# Fitting an antibody to the ribosomal silencing factor RsfS

This site on RsfS, from Gemmatimonadota, poses a problem of mixed chemistry. Aromatic and aliphatic side chains from strands, helices and loops lie among acidic and basic ones. A binder has to cover the nonpolar surface without crowding it or leaving charged groups buried and unpaired.

Target sequence: MAERPPSPGESIARRAAALASDMKANDILVLDLRGVTDMTDFFVIASGTSDTHVRAVAEHIQAGLKDGGVSTTMTEGLTQGRWALLDYAHTVIHVFHPTLRQYYQLERLWGDATPVPLNTEATQGAR

The binder is an antibody Fv, which starts as: VH: EVQLQESGAELMKPGASVKISCKATGYVQRLAIVEWIKQRPGHSLEWIGEIFPKFNRPYYNEKVKGKVTFTADASSNTAYMQLSSLTSEDSAVYYCARREEDETYWGQGTTLTVSS VL: DIELTQSPATLSVTPGDSVSLSCRASQSVSNYLHWYQQKSHESPRLLIKYASTLDSGIPSRFSGSGSGTDFTLSINSVETEDFGVYFCQQVYGSPSTFGGGTKLDIK

Predicted structure:
Amino acid sequence: MAERPPSPGESIARRAAALASDMKANDILVLDLRGVTDMTDFFVIASGTSDTHVRAVAEHIQAGLKDGGVSTTMTEGLTQGRWALLDYAHTVIHVFHPTLRQYYQLERLWGDATPVPLNTEATQGAR
Amino acid sequence: EVQLQESGAELMKPGASVKISCKATGYVQRLAIVEWIKQRPGHSLEWIGEIFPKFNRPYYNEKVKGKVTFTADASSNTAYMQLSSLTSEDSAVYYCARREEDETYWGQGTTLTVSS
Amino acid sequence: DIELTQSPATLSVTPGDSVSLSCRASQSVSNYLHWYQQKSHESPRLLIKYASTLDSGIPSRFSGSGSGTDFTLSINSVETEDFGVYFCQQVYGSPSTFGGGTKLDIK
């Protein structure tokens, strides 16, 4: 099956993953949801190490995307730092406290989605 | 602080379908997972599956695929479970459980009786 | 599926006794194991989350320990209100599963 053409959602997702890596987030994953659901095109999923770290990662992503001219349409859970969600319409970003990453296992709920290859040496080596 | 109210008890004929609701009220968080659990009389609890209401995305225990359908209306904080092609094996109490961060809330249970 | 085996199936005690209930998983679930109490005709009540954390409002006579595959719920000085069935639940794997339960009878 042919690769989907590039989209603004993919650009946002890749930049968000890089920003999460800058903040030393763990287990960073990007999922391509095109053809799986119409609700959004990409997920970015990452883990912090604490509620404070989850909030810091999410705020860094939000600030970095805003510097690039991209503003969120909605945020949830940012203050509590347990499950922070940043909605950019074509991309939705999830930053979890590590306990909740394992509990919710969103990547398994979307197990038919295609992972977007990232620079695994940079992101996975930061674990 | 969060209370879950399930729809009332149902007496159904074999082959019918039923839709059970689970409405959350109180200090409800927008990010939640709603789980459904079955308990037949004298048996342990059986996890049926869950739904992520924000995306209306269900995940089913393989053992119940084809039997149940989950939906959710996130704006009204209500989750639904439909059971189809009812048999006597579906007679049970059905609980919904809502997970919000580290907290889990349980509904009161909906008793389903399927008799010919 | 991750199987949870609870023992004993039934335990009869006198109020004031201390007891331990066992839950064994067929594979590691790390600390993603919860304990519930269910009284007749009631919804399950969460007692212990993540193996050892007491849920809000649960008496301190309840405690949980263990990780990986072997978990214990302890009740120090059982009270008459403690009778019922106790279930463990793993929330590590998919599907989530429950143990078969331990019935605590008060003599």

All structures here are computed, as is every judgment that a change strengthens, weakens or preserves binding. Numbering runs sequentially along each chain. Binder residues are labelled heavy-chain or light-chain, and unlabelled ones belong to the target. Each round modifies the baseline, the best design so far.

## Round 1: heavy-chain R30T

Heavy-chain R30T is predicted to be neutral for binding. In CDR-H1, the arginine lies against the target's Glu76 and forms a salt bridge with it. Threonine offers a hydrogen bond instead, and heavy-chain Phe55 picks up contact with His94. Glu76 apparently does not require a positive partner here. The baseline is unchanged.

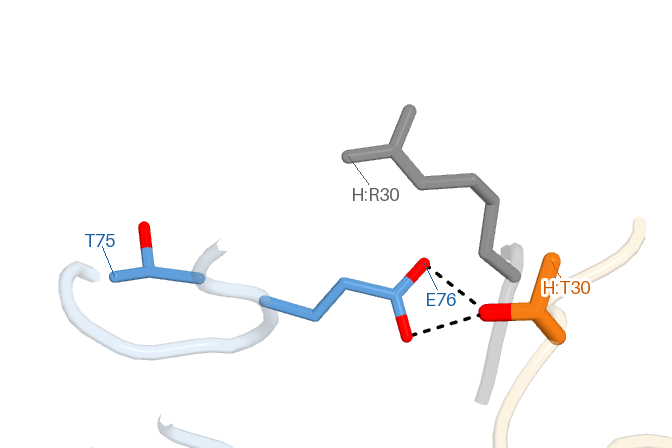
Heavy-chain R30T is shown near Thr75 and Glu76, with the old side chain in gray, the new one in orange and target residues in blue. These views use one predicted model apiece and draw its polar contacts as dashes; the text follows the consensus of the predictions, so the two can differ.

## Round 2: heavy-chain L31W and I33V, light-chain Y32T

As far as binding goes, heavy-chain L31W and I33V with light-chain Y32T are computed to be detrimental. In the baseline, heavy-chain Leu31 rests on Glu76, Trp83 and Leu85, heavy-chain Ile33 on Trp83 and Tyr104, and light-chain Tyr32 on Thr99 and Gln102. The variant has no reliable docked structure, so its contacts are unknown. Enlarging one side chain and shrinking the others could each spoil the fit. None is kept.

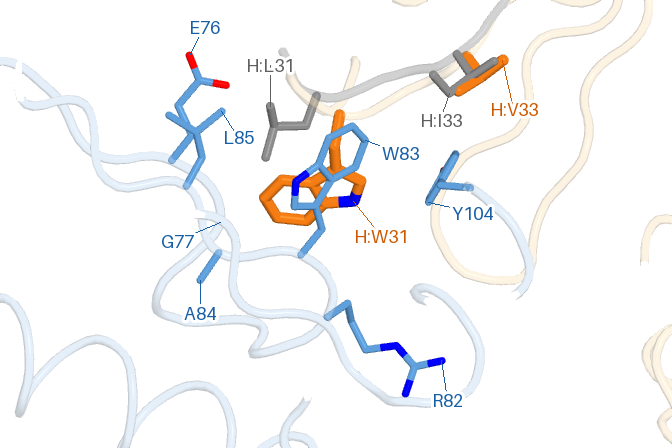
Heavy-chain L31W and I33V are laid onto the earlier design's pose, near Glu76, Trp83, Leu85 and Tyr104.

## Round 3: heavy-chain R30K, F52L and D102P

Carrying heavy-chain R30K, F52L and D102P, the modelled complex appears about as stable as the baseline. Heavy-chain Lys30 touches Glu76 without a salt bridge, and heavy-chain Pro102 gives up the aspartate's pairing with Arg82. In CDR-H2, heavy-chain Leu52 meets Leu109 and Trp110, where phenylalanine met Trp83 and Leu106. Other contacts shift on both chains. The lost ion pairs may matter little, or the repacking may offset them. The baseline stands.

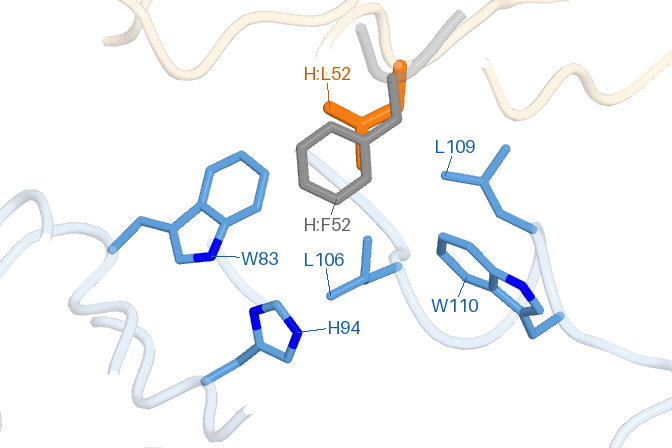
Heavy-chain F52L is shown among Trp83, Leu106, Leu109 and Trp110.

## Round 4: heavy-chain I33F

In the model, heavy-chain I33F likely disfavors complex formation. Isoleucine fits against Trp83 and Tyr104, whereas the phenylalanine variant cannot be placed with confidence. Both residues are hydrophobic, so shape is the probable issue: a rigid ring may not fit where a compact, branched chain does. Isoleucine stays.

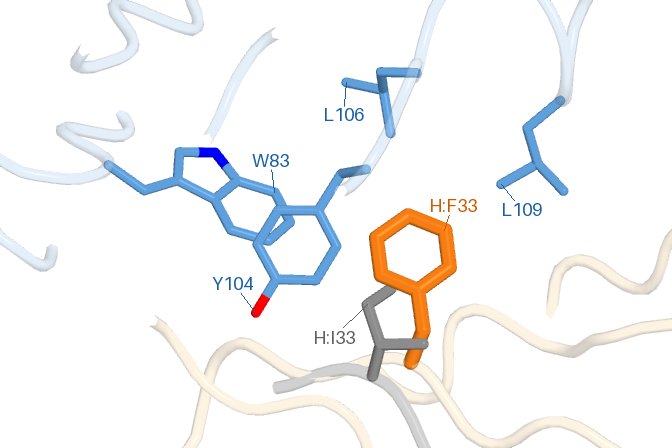
Heavy-chain I33F is shown beside Trp83, Tyr104, Leu106 and Leu109.

## Round 5: heavy-chain K54R and F55Y

The binder with heavy-chain K54R and F55Y is predicted to outbind the baseline by a wide margin. The lysine only leans on Leu85. Arginine keeps that contact and forms salt bridges with Glu76 and Asp87, a task suited to its broad guanidinium group.

Next door in CDR-H2, phenylalanine covers Met39, Phe43, Val92 and Trp110. Tyrosine retains Phe43 and Trp110, and both touches and hydrogen-bonds to His94. Each replacement thus adds polar bonding while keeping nonpolar contact, though this round cannot divide the credit. Both enter the baseline.

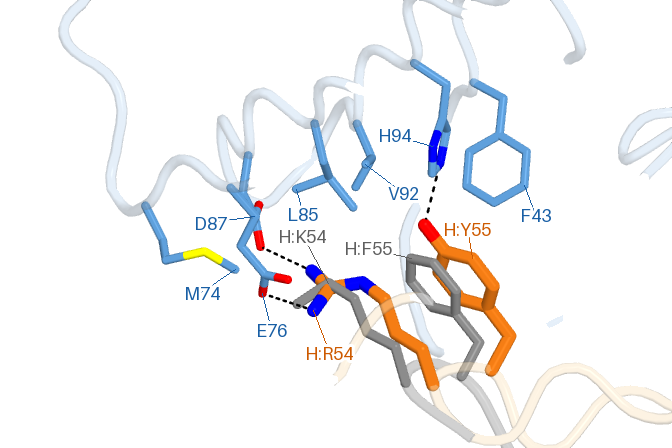
Heavy-chain K54R and F55Y are shown with Phe43, Glu76, Leu85, Asp87 and His94.

## Round 6: heavy-chain L31R and Y55M, light-chain Y50A

Heavy-chain L31R and Y55M with light-chain Y50A are predicted to be strongly unfavorable for binding. No dependable pose emerges. The replacements put a charge at the position facing Trp83 and Leu85, remove the ring facing Phe43, His94 and Trp110, and strip away the ring on Thr99. Any of these could be costly, and all are discarded.

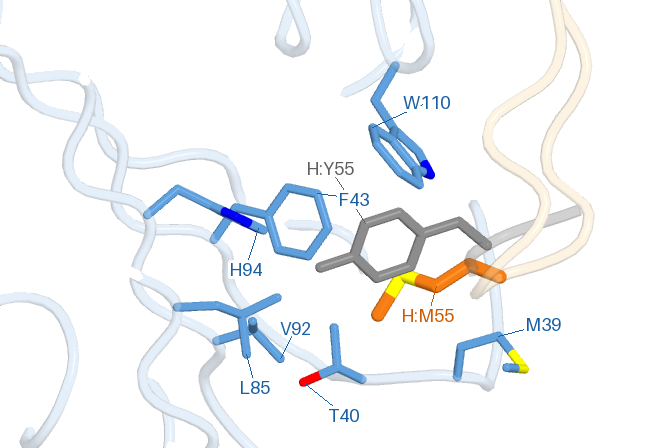
Heavy-chain Y55M is shown near Met39, Phe43, His94 and Trp110.

## Round 7: heavy-chain R30N, light-chain G93S

For predicted binding, heavy-chain R30N with light-chain G93S is detrimental. Asparagine trades the salt bridge to Glu76 for a hydrogen bond. In CDR-L3, glycine grazes Gln105 and Arg108, while serine grazes only Gln105. Heavy-chain Arg99 gains a hydrogen bond to Tyr103. Since threonine makes a similar trade at Glu76 without penalty, these contacts do not explain the decline. The baseline is retained.

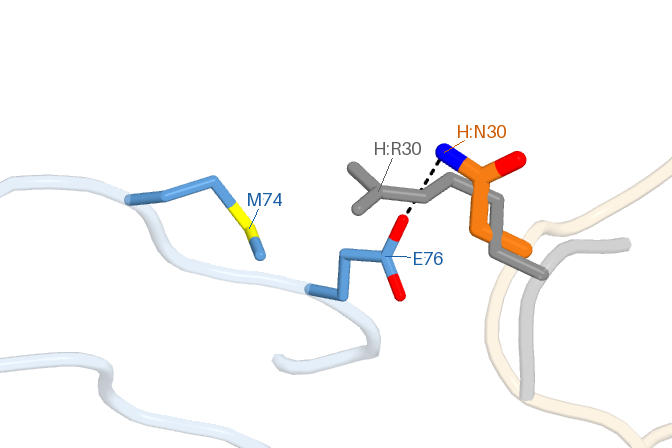
Heavy-chain R30N is shown beside Met74 and Glu76.

## Round 8: heavy-chain E101Y

With heavy-chain E101Y, the computed complex appears far more stable than the baseline. This CDR-H3 glutamate lies against Arg82 and makes a backbone hydrogen bond to Tyr104. Tyrosine preserves the bond and spreads over Gln80, Trp83 and Leu100, while light-chain His34 gains a hydrogen bond to Tyr103. A ring probably suits this partly nonpolar patch better than a carboxylate, which is costly to pull out of water. The replacement is carried forward.

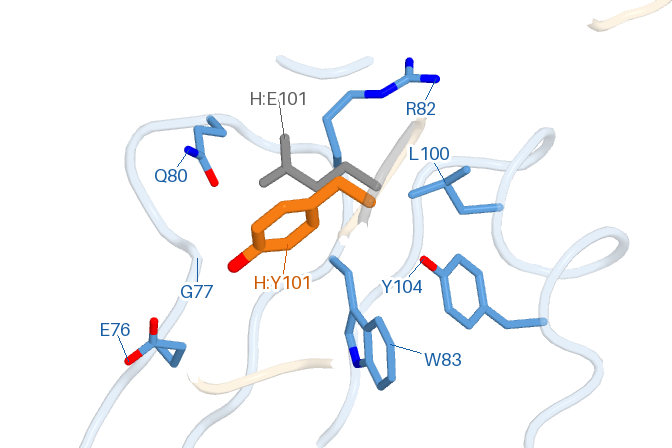
Heavy-chain E101Y is shown among Gln80, Arg82, Trp83, Leu100 and Tyr104.

## Round 9: heavy-chain L31Y, light-chain Y50W

Together, heavy-chain L31Y and light-chain Y50W are expected to strongly disfavor complex formation. Heavy-chain Tyr31 keeps Leu85 and reaches Met74, but loses Glu76 and Trp83. Light-chain Trp50 adds Leu100 to its contacts with Thr99 and Tyr103. Meanwhile heavy-chain Tyr101 loses Leu100, and heavy-chain Arg54 leaves Leu85. The larger rings may be displacing useful neighbors, although neither can be blamed alone. Both are dropped.

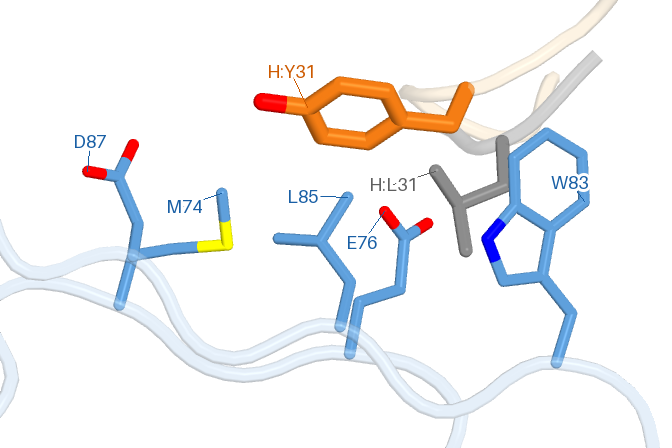
Heavy-chain L31Y is shown near Met74, Glu76, Trp83 and Leu85.

## Round 10: heavy-chain Y101E and D102L, light-chain S94G

The binder with heavy-chain Y101E and D102L and light-chain S94G falls far short of the baseline in predicted binding. The restored glutamate takes over the salt bridge to Arg82, which the new leucine merely touches. The ring's coverage of Gln80, Trp83 and Leu100 disappears, as does the bond from light-chain His34 to Tyr103. Light-chain Gly94 loses serine's hydrogen bond to Arg108. Round 8 suggests that removing the tyrosine explains much of the loss. The baseline holds.

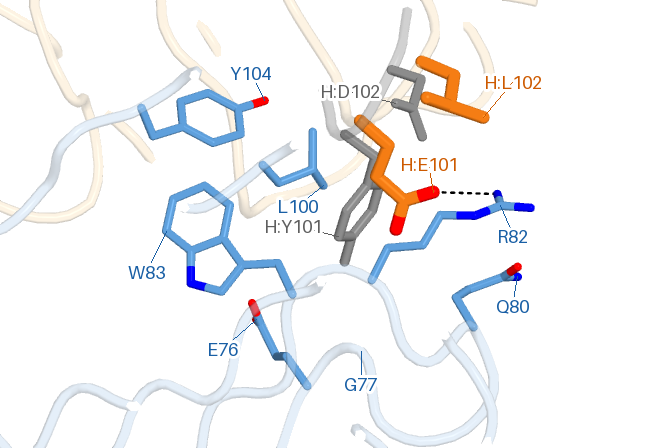
Heavy-chain Y101E and D102L are shown with Gln80, Arg82, Trp83 and Leu100.

## Round 11: heavy-chain V28T and R30T, light-chain P95V

Heavy-chain V28T and R30T with light-chain P95V are computed to be favorable for binding. Heavy-chain Arg30 by now only rests against Glu76, whereas threonine hydrogen-bonds to it through both side chain and backbone. The other replaced positions make no lasting target contact before or after.

Nearby in CDR-L3, light-chain Gly93 gains a backbone hydrogen bond to Gln105, and light-chain Ser94 switches to a backbone bond with Arg108. Heavy-chain Tyr101 reaches Arg82, and heavy-chain Arg99 no longer sits close to the like-charged Arg108. Replacing proline may let the light-chain loop settle differently, but no replacement is isolated here, and heavy-chain R30T alone was neutral earlier. All three join the baseline.

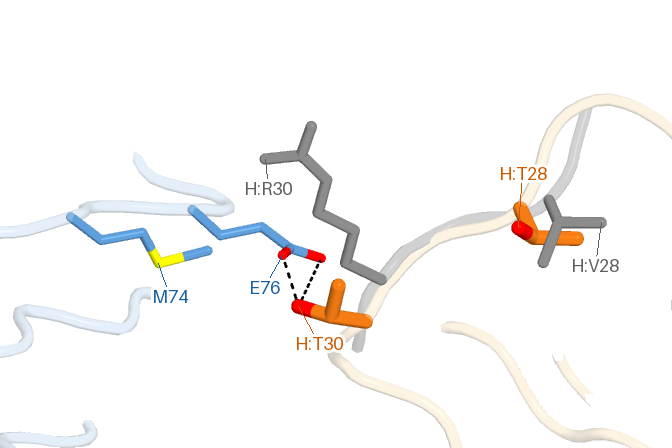
Heavy-chain R30T and V28T are shown with Met74 and Glu76.

## Round 12: heavy-chain R54K

As far as modelled binding goes, heavy-chain R54K is highly detrimental. Lysine still touches Leu85 but loses the salt bridge to Asp87. Light-chain Tyr32 also loses its backbone bond partner at Thr99 and its contact with Tyr103. The charge is unchanged, so arginine's reach and hydrogen-bonding geometry probably matter. This also suggests that it contributes to the gain in round 5. Arginine stays.

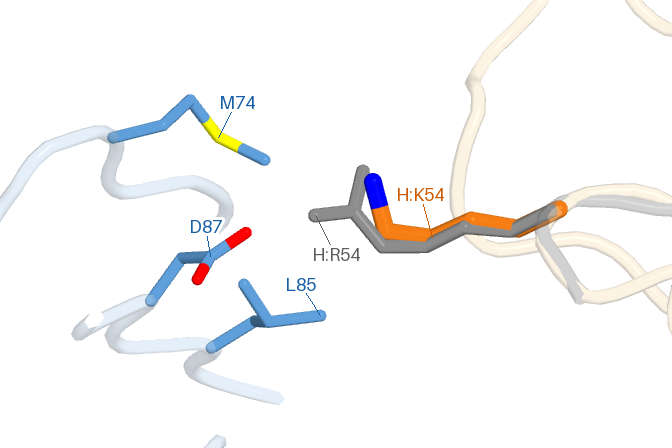
Heavy-chain R54K is shown beside Met74, Leu85 and Asp87.

## Round 13: heavy-chain R57K

Carrying heavy-chain R57K, the predicted complex is about as stable as the baseline. Both side chains lie on Leu109 and Trp110 and hydrogen-bond to the backbone of Leu109, but only arginine pairs with Asp112. That salt bridge seems dispensable, so the same exchange can have very different costs within one loop. The baseline keeps arginine.

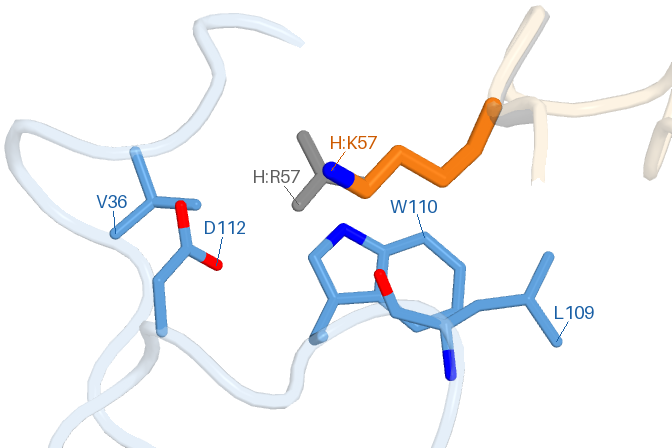
Heavy-chain R57K is shown with Leu109, Trp110 and Asp112.

## Round 14: heavy-chain Y55N

Heavy-chain Y55N is expected to weigh heavily against complex formation. In this baseline, tyrosine covers Met39, Phe43 and Trp110, and the asparagine variant yields no trustworthy pose. A short polar amide is a poor substitute on such a hydrophobic patch. Both phenylalanine and tyrosine dock here, which points to the ring as the important feature. Tyrosine is retained.

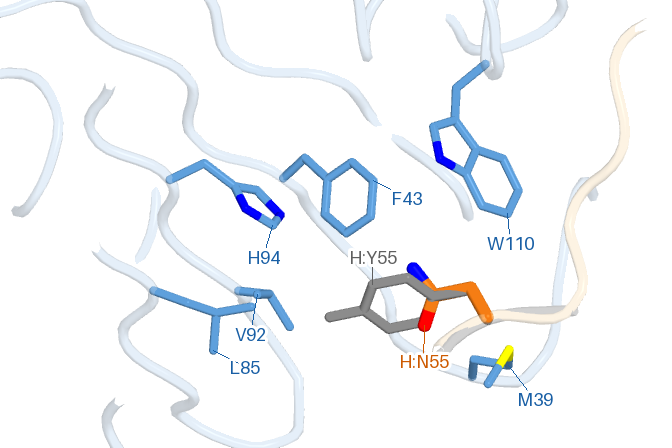
Heavy-chain Y55N is shown near Met39, Phe43, His94 and Trp110.

## Round 15: heavy-chain L31F and D102S, light-chain V91D

The binder with heavy-chain L31F and D102S and light-chain V91D is predicted to underperform the baseline badly. Its placement on the target is uncertain. The replacements enlarge the leucine fitted against Glu76, Trp83 and Leu85, remove the charge paired with Arg82, and put a carboxylate where valine meets Tyr103. Crowding and a buried charge are both plausible causes. None is adopted.

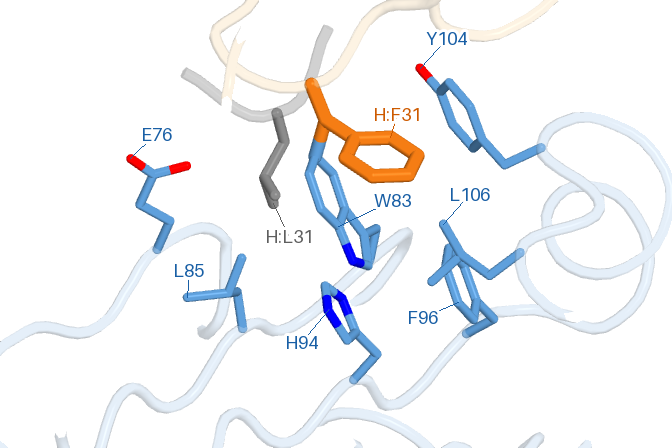
Heavy-chain L31F is shown near Glu76, Trp83 and Leu85.

## Round 16: heavy-chain R99T, light-chain V91S and S94Q

Heavy-chain R99T with light-chain V91S and S94Q is computed to be very unfavorable for binding. Heavy-chain Arg99 lies along Tyr103 and Tyr104 and hydrogen-bonds to the Tyr103 backbone. Threonine still touches Tyr103 but makes a backbone bond to Tyr104 instead. Light-chain Ser91 and Gln94 keep their predecessors' partners, Tyr103 and Arg108. However, light-chain Tyr32 loses contact with Tyr103, and light-chain His34 loses its hydrogen bond to it. A looser enclosure of that ring may explain the loss. The baseline is unchanged.

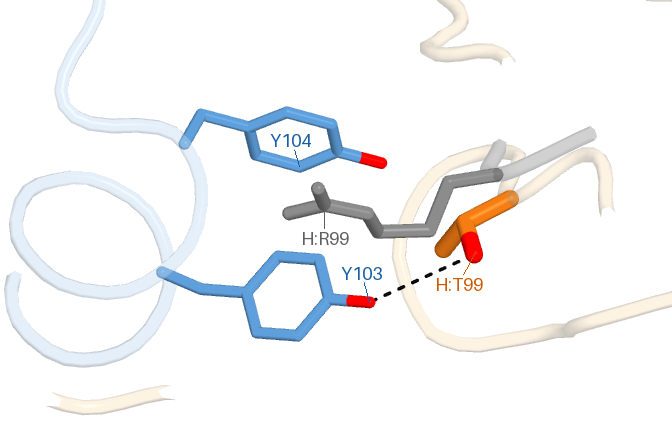
Heavy-chain R99T is shown beside Tyr103 and Tyr104.

## The resulting design

The best design is the baseline from round 11, carrying heavy-chain V28T, R30T, K54R, F55Y and E101Y and light-chain P95V. Its interface is modelled with confidence, and its predicted binding is far better than that of the start.

Final sequences: VH: EVQLQESGAELMKPGASVKISCKATGYTQTLAIVEWIKQRPGHSLEWIGEIFPRYNRPYYNEKVKGKVTFTADASSNTAYMQLSSLTSEDSAVYYCARREYDETYWGQGTTLTVSS VL: DIELTQSPATLSVTPGDSVSLSCRASQSVSNYLHWYQQKSHESPRLLIKYASTLDSGIPSRFSGSGSGTDFTLSINSVETEDFGVYFCQQVYGSVSTFGGGTKLDIK

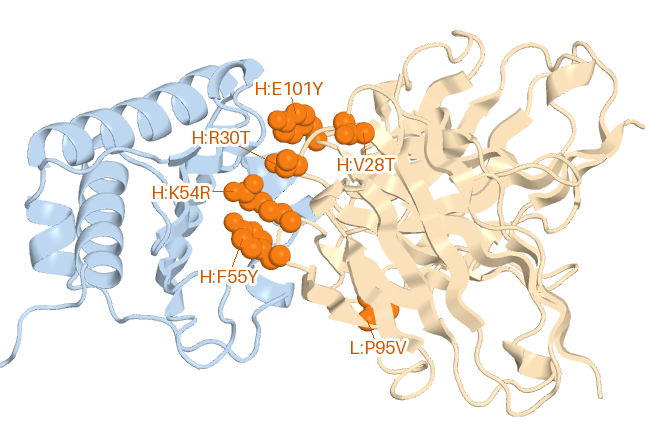
The whole final complex is shown with the target in pale blue, the binder in pale orange and side chains that differ from the start as orange spheres.

## What this target wants from a binder

The clearest predicted preferences are on the heavy chain: arginine at 54 to reach Asp87, an aromatic ring at 55 over Met39, Phe43 and Trp110, and tyrosine at 101 across Gln80, Trp83 and Leu100.

The predictions also favor keeping compact aliphatic residues at heavy-chain 31 and 33, although position 31 is only ever changed alongside others. Similarly indirect evidence supports enclosing Tyr103 with heavy-chain Arg99 and light-chain Tyr32, His34, Tyr50 and Val91. Heavy-chain 30 accepts threonine as a partner for Glu76, and heavy-chain 57 accepts arginine or lysine.

The models argue against bulky rings at heavy-chain 31 or 33, lysine at 54, a small polar residue at 55 and glutamate at 101. Overall, they favor well-fitted coverage of the nonpolar patches, with salt bridges whose value depends on where they sit.